# Substitutions in a minibinder against UPF0235 protein CFU_3872

The target is UPF0235 protein CFU_3872 from Burkholderiales.

Target sequence: MNQNAGVAWCSDIAGGVRLALQVTPNAKKSQIVGPLENVLKLRLQAQPIEGKANEALVRYLAELLDVPRSQVVITHGLANRRKIVEALGPSLKAEAVMRSLLALAQ

Starting binder sequence: NFIKIIVRILLTITENIAEIIVEEQREFLFFRIAVDAAQKKRRREGGAGEEEEKEDKKIEKILDKIQSIFQKPLYRLDQIIEILEKLLQ

Here is the predicted structure of the unmutated complex.
């Protein structure tokens, strides 16, 4: 059970982590589904309206990672279900983040 | 073919432009972290008056607005990238 076989969906960057995600909006509740190849799949309780889904994703990840919302940004795929997100925080390390998020997988 | 060559060049240019915006957004985030640290230091040393809290909230709203300005061009570039990628199929 190697959660990042092949290409890692979470990696260290200067001052934080980078996450590769596949997001499904319009869910009953926001939840981590689990890894699939090079992305982490998640469901999001948000209307499938571009700005609202992106705002909800940022808010959800900020809560899960325990960082301010302003320190979480979508850097790629703002109009796409596959997104790259960067989260800044001096305590964020890719290995610990991966362990934390996978523990929540449903 | 000639059309696919043009599309590949456009895709590269668009991706390079997007990366520049991502880098500038990251620099702005480092600035926000520094502002947050300075605001916290001022509160520890000077206390939290009503006028200072109003000022800090105003600053946060301005920073939120600036940060959101990076998102609109990234969204549009992402749409362009999607179109160009479909043309290469």
């Amino acid at each position: 059970m190697n959660q990042n076989a092949g290409v890692a969906w979470c990696s260290d960057i200067a001052g934080g982590v980078r996450l590769a995600l596949q997001v499904t909006p319009n869910a009953k509740k926001s939840q981590i589904v689990g890894p699939l190849e090079n992305v982490l799949k998640l469901r999001l309780q948000a209307q499938p309206i571009e700005g609202k889904a992106n705002e909800a994703l940022v808010r959800y990840l900020a809560e899960l990672l325990d960082v301010p919302r302003s320190q979480v940004v979508i850097t790629h795929g703002l109009a796409n279900r596959r997104k790259i997100v960067e989260a800044l925080g001096p305590s964020l390390k890719a290995e610990a983040v991966m362990r934390s998020l996978l523990a929540l997988a449903q | 073919n000639f059309i696919k060559i043009i599309v590949r060049i456009l895709l590269t240019i668009t991706e390079n432009i997007a990366e520049i915006i991502v880098e500038e957004q990251r620099e702005f985030l480092f600035f926000r972290i520094a502002v947050d640290a300075a605001q916290k230091k001022r509160r520890r040393e000077g206390g939290a008056g009503e006028e200072e809290e109003k000022e800090d909230k105003k600053i946060e709203k301005i920073l939120d607005k600036i940060q959101s300005i990076f998102q609109k061009p990234l969204y549009r570039l992402d749409q362009i990238i999607e179109i160009l990628e479909k043309l290469l199929q």

All structures and outcomes here are computed predictions, plausible but never measured.

1. Q: Is E55R a predicted binding upgrade over the starting binder, our first template? A: No, it is a sideways move. Neither glutamate nor arginine at this helix 2 position keeps in contact with the target, which probably explains why reversing the charge matters little. The template stays.

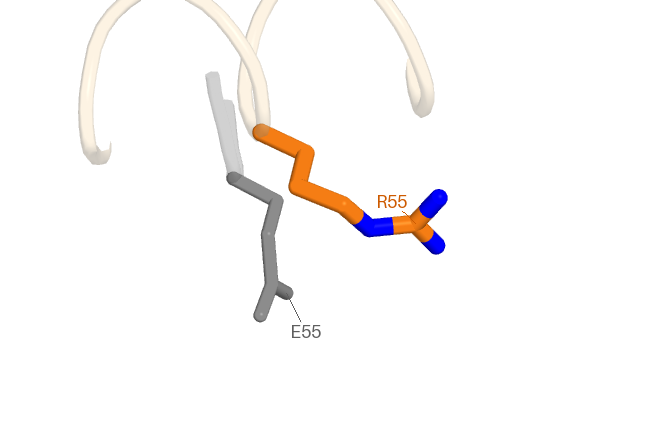
E55R, with the old side chain gray and the new one orange; target residues, blue in close-ups, are too distant to appear. Only one of the repeated predictions is pictured each time, with dashes for its possible hydrogen bonds; only those that persist from model to model count as bonds in the text.

2. Q: Is I21V+E60N+Q67V likely to make the binder stickier? A: No, it is predicted to be far less sticky. In the template, binder Q67 hydrogen-bonds to the backbone of target S70, while binder I21 and E60 have no lasting target partners. The variant cannot be placed reliably, so contacts cannot show which substitution is responsible. None is kept.

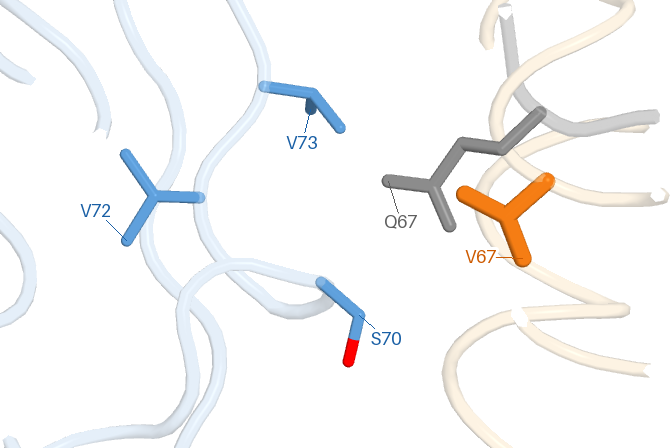
Q67V beside target S70, V72 and V73.

3. Q: For R32N+I33V+D36H, which way does predicted binding move? A: Sharply upward, and this becomes the template. On helix 1, binder R32 only grazes target S70, whereas N32 hydrogen-bonds to its backbone. Binder V33 preserves the contacts with target Q71 and L88. Binder H36, replacing an unengaged aspartate, rests against target P68 and Q71 and hydrogen-bonds to target S70 and Q71. Binder E60 also gains bonds to that serine. Neutral polar groups seem to suit this small target helix, though the substitutions share the credit.

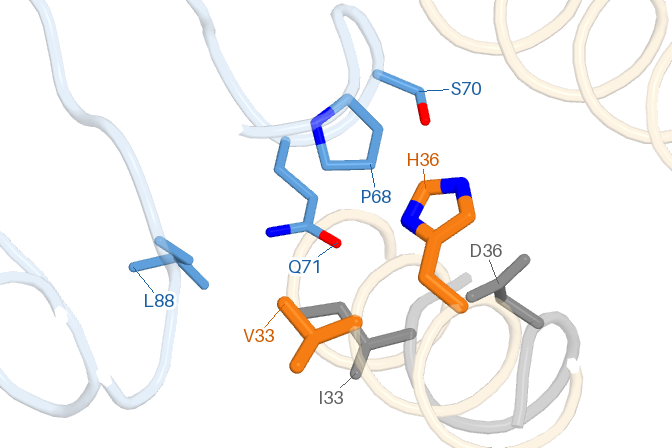
I33V and D36H with target P68, S70, Q71 and L88.

4. Q: Is E60R an upgrade over the template in modelled binding? A: No, it is a large downgrade and is dropped. Binder E60 hydrogen-bonds to the side chain and backbone of target S70; with arginine, no dependable arrangement emerges. Losing the hydrogen-bond acceptor is a plausible cause, perhaps compounded by repulsion from nearby target R69.

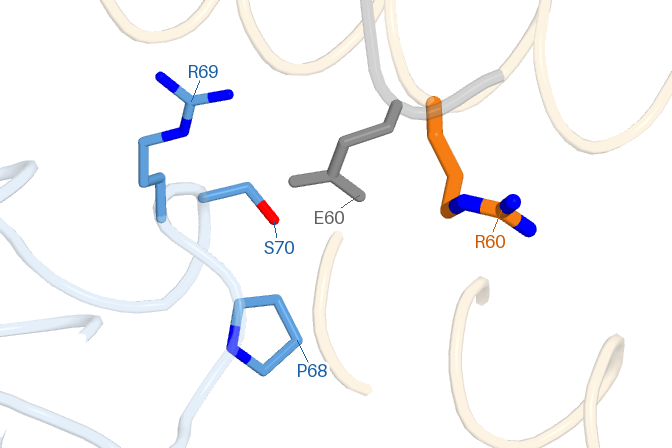
E60R near target P68, R69 and S70.

5. Q: Is E60W expected to make the binder stickier? A: No, much less sticky, so E60 stays. Tryptophan gives up the bonds to target S70 and finds no stable replacement, while binder H36 loses its bond to target Q71. Like arginine, the large indole presumably cannot reproduce glutamate's interaction with the serine.

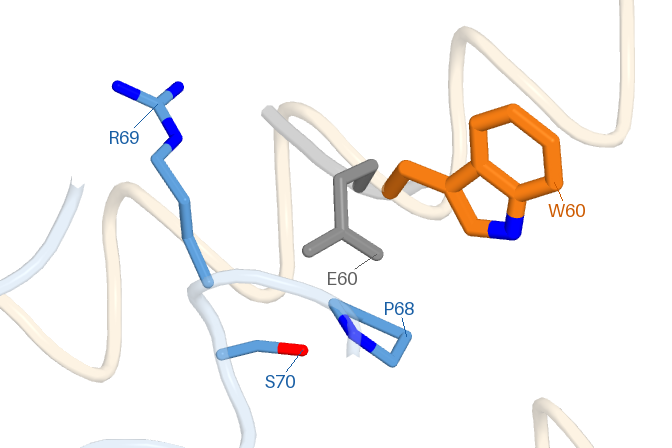
E60W near target P68, R69 and S70.

6. Q: In which direction does E82N move computed binding? A: Upward, giving a new template. Late in helix 2, asparagine retains glutamate's hydrogen bond to target N80 but not its contact with target A79. Binder D78 gains a bond to target N80 and loses one to the backbone of target G77; binder E60 now bonds only to the side chain of target S70. Removing a negative charge near binder D78 may help it settle against this loop.

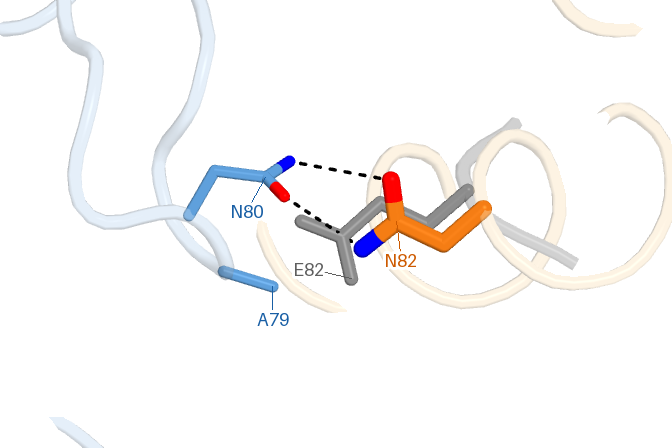
E82N with target A79 and N80.

7. Q: Is Q67V a predicted upgrade for binding? A: Yes, and it joins the template. Glutamine, midway along helix 2, bonds to the backbone of target S70 and touches target V73; valine simply sits against the serine. A compact, nonpolar side chain may cost less to bury and immobilize, outweighing the lost hydrogen bond. Variant 2 contains the same substitution, showing how little a group's result says about each member.

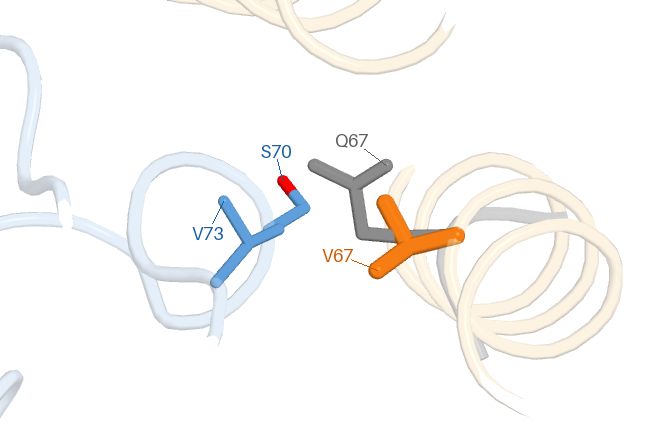
Q67V with target S70 and V73.

8. Q: Is V33I+H36D+V67Q likely to make the binder stickier? A: No, the prediction is far less sticky, and the template stands. Binder I33 touches the same residues as valine, but D36 only brushes target P68 and Q71, without histidine's hydrogen bonds. Binder Q67 regains its earlier contacts, undoing variant 7. Losing histidine probably contributes, although its effect is not isolated.

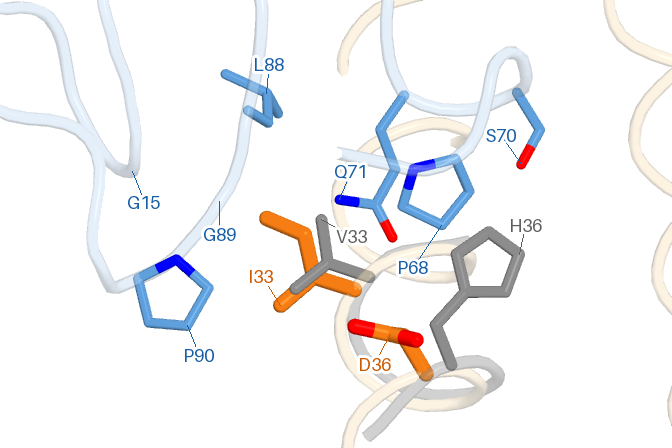
V33I and H36D amid target residues including P68, S70, Q71 and L88.

9. Q: For L63H, what is the direction of any predicted change in binding? A: Steeply downward, so leucine stays. Binder L63 skims target S70, while histidine presses against it and bonds to its backbone. The binder shifts, gaining contacts around target H76, A79 and N80, but binder Q25 leaves target V73 and binder L29 leaves target Q71 and L88. Accommodating the rigid ring apparently disturbs helix 1.

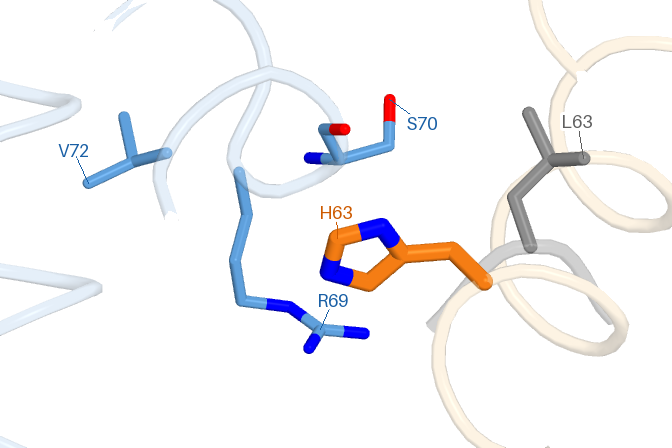
L63H beside target R69, S70 and V72.

10. Q: Is F30H+A37E+Q79E an upgrade in computed binding? A: No, a sideways move that is not adopted. Binder H30 keeps phenylalanine's contact with target L88 but loses target A14. Binder E37 newly reaches target P90, and binder position 79 still only grazes target A79. Meanwhile, binder H36 separates from target Q71. These changes may cancel, or each may be minor.

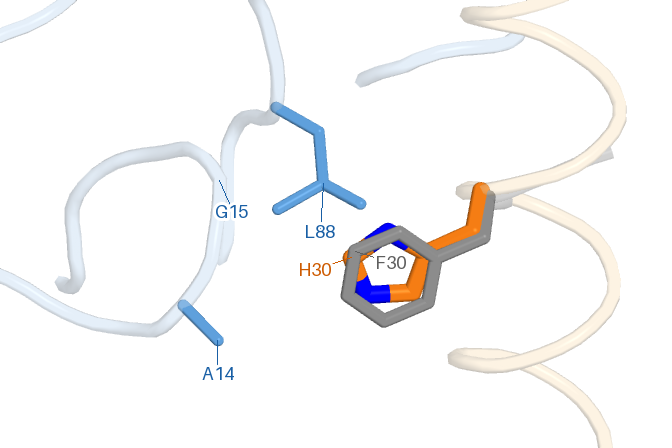
F30H with target A14, G15 and L88.

11. Q: Is E52G expected to make the binder stickier? A: No, binding is likely unchanged, and the template remains. Neither residue at this helix 2 position engages the target. Glycine generally weakens helices, but no such cost is evident here.

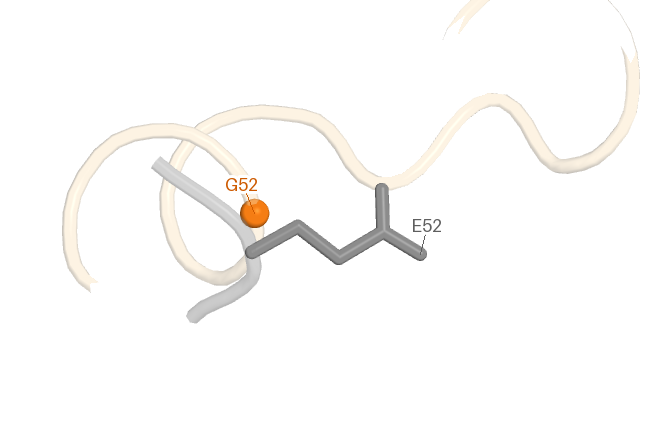
E52G, with no target residue near enough to draw.

12. Q: Which way does modelled binding go with H36N+V67F+N82I? A: Downward, so all are discarded. Binder N36 preserves the hydrogen bonds to target S70 and Q71 but no longer lies against the latter. Binder F67 contacts target V73 instead of S70. Binder I82 touches target A79 and N80, but both it and binder D78 lack the earlier bonds to that asparagine's side chain. Any of these changes could account for the decline.

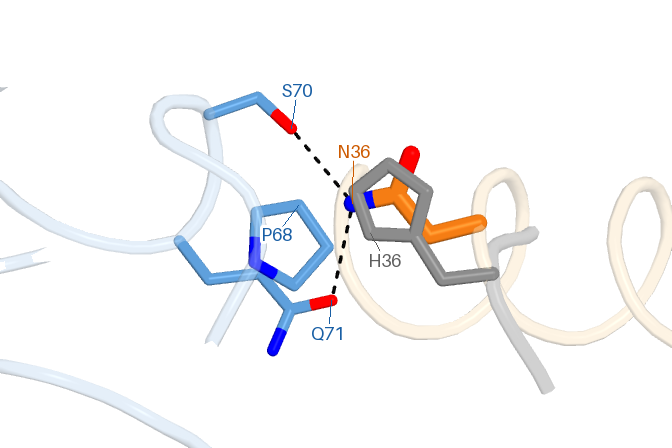
H36N with target P68, S70 and Q71.

13. Q: Is N32E a predicted binding upgrade over the template? A: No, a major downgrade, and it is set aside. Binder N32 hydrogen-bonds to the backbone of target S70, whereas the glutamate variant has no trustworthy placement. Asparagine can donate a hydrogen bond to a backbone carbonyl and charged glutamate cannot, which may explain the difference.

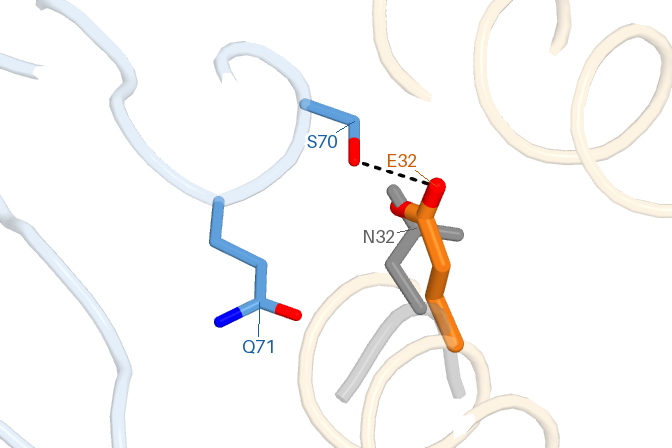
N32E beside target S70 and Q71.

14. Q: Is F30H alone likely to make the binder stickier? A: No, predicted binding is about the same, and F30 stays. Histidine again keeps the contact with target L88 and loses target A14. Either ring seems adequate against the leucine, and the alanine contact appears dispensable.

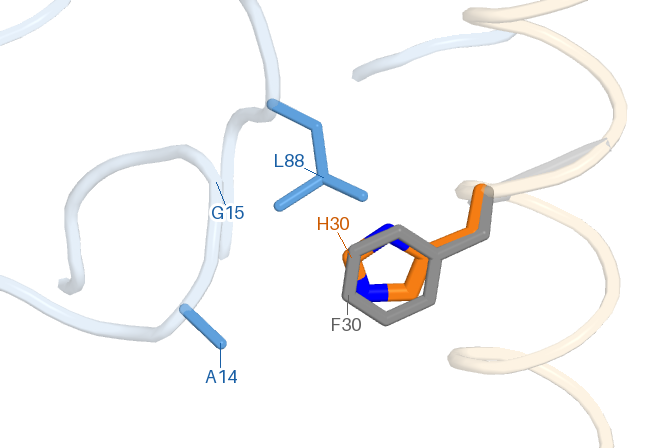
F30H near target A14, G15 and L88.

15. Q: For N32R, in which direction is binding expected to change? A: Strongly downward, so N32 is retained. Arginine makes only glancing contact with target S70, without the backbone bond. Binder Q25, L29 and H36 lose contact with target V73, Q71 and P68 respectively, and gains elsewhere do not compensate. Together with variant 13, this suggests that the site needs a short, neutral amide.

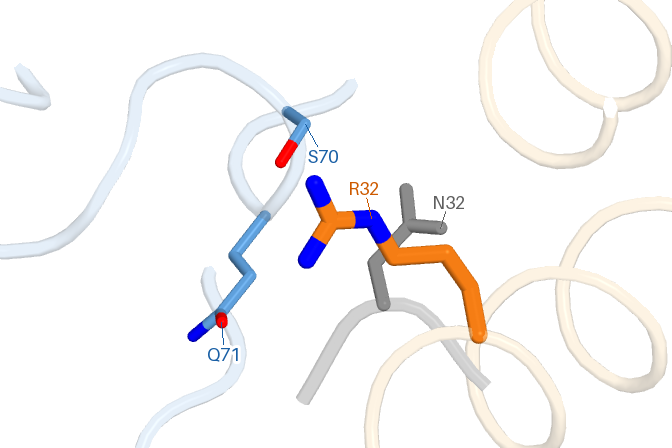
N32R beside target S70 and Q71.

16. Q: Is D64Q+Q71Y+Y75M an upgrade for modelled binding? A: No, a severe downgrade that leaves the template unchanged. Binder Q64 lacks aspartate's salt bridge to target R69. In the template, binder Q71 bonds to the backbone of target I74, and binder Y75 lies against target E50, L78 and A79. Their replacements meet a different patch, around target V67 and P68. Helix 2 seems to lose its anchoring, though no single substitution can be blamed.

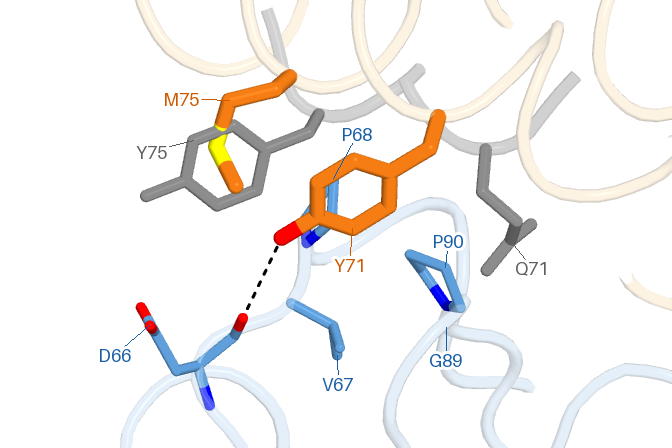
Q71Y and Y75M with target D66, V67, P68, G89 and P90, the old binder overlaid on the new pose.

17. Q: Is V33H predicted to make the binder stickier? A: No, far less sticky, so valine stays. Histidine keeps the contacts with target Q71 and L88, reaches target G89 and hydrogen-bonds to target Q71, while binder H36 loses its own bond there. Despite the added contacts, the larger polar ring may crowd a site that suits an aliphatic side chain.

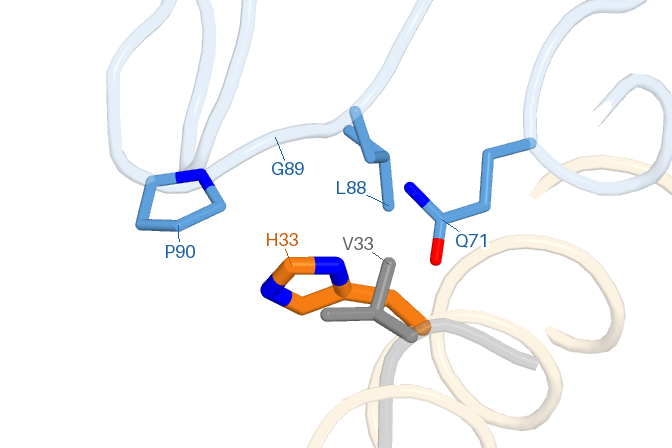
V33H with target Q71, L88, G89 and P90.

18. Q: Which way does L63Q move predicted binding? A: Neither way, and it is not carried forward. Glutamine, like leucine, only brushes target S70, and binder H36 parts from target Q71 without evident cost. Compared with histidine in variant 9, this suggests that flexibility matters more than polarity at binder position 63.

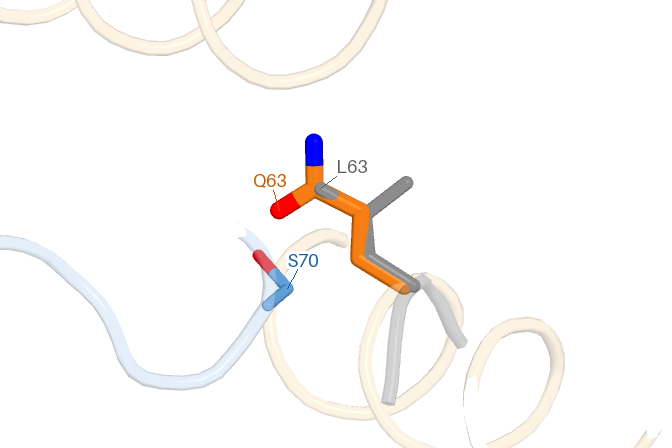
L63Q beside target S70.

The best design is variant 7, which carries R32N+I33V+D36H+Q67V+E82N. Its interface is modelled with confidence, and it is predicted to bind far better than the starting binder.

Final sequence: NFIKIIVRILLTITENIAEIIVEEQREFLFFNVAVHAAQKKRRREGGAGEEEEKEDKKIEKILDKIVSIFQKPLYRLDQIINILEKLLQ

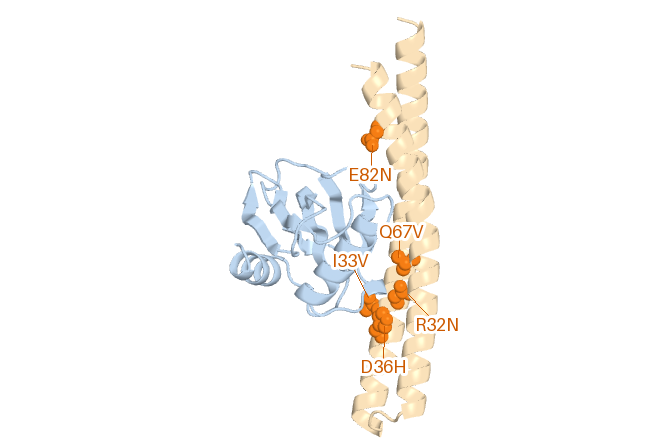
The final complex, with the target pale blue, the binder pale orange and side chains that differ from the start as orange spheres.

The predictions favor a binder that surrounds target S70 with well-fitted side chains: a short amide at binder position 32, glutamate at 60 and compact valine at 67. They also favor valine at 33 and histidine at 36, although the benefit of that pair is seen only in combinations. Toward target N80, binder position 82 does better with asparagine than glutamate.

The favored interface also keeps binder D64 paired with target R69, binder Q71 bonded to the backbone of target I74, and binder Y75 against the loop around target L78; these are tested only as a group. Binder L29 and D78 make extensive contacts but are never varied, and position 30 accepts phenylalanine or histidine against target L88.

The predictions argue against long charged residues at binder position 32, histidine at 33 or 63, and arginine or tryptophan at 60. Changes away from the interface, at 52 and 55, offer no predicted gain, and a new hydrogen bond is no assurance of improvement when neighboring contacts are disturbed.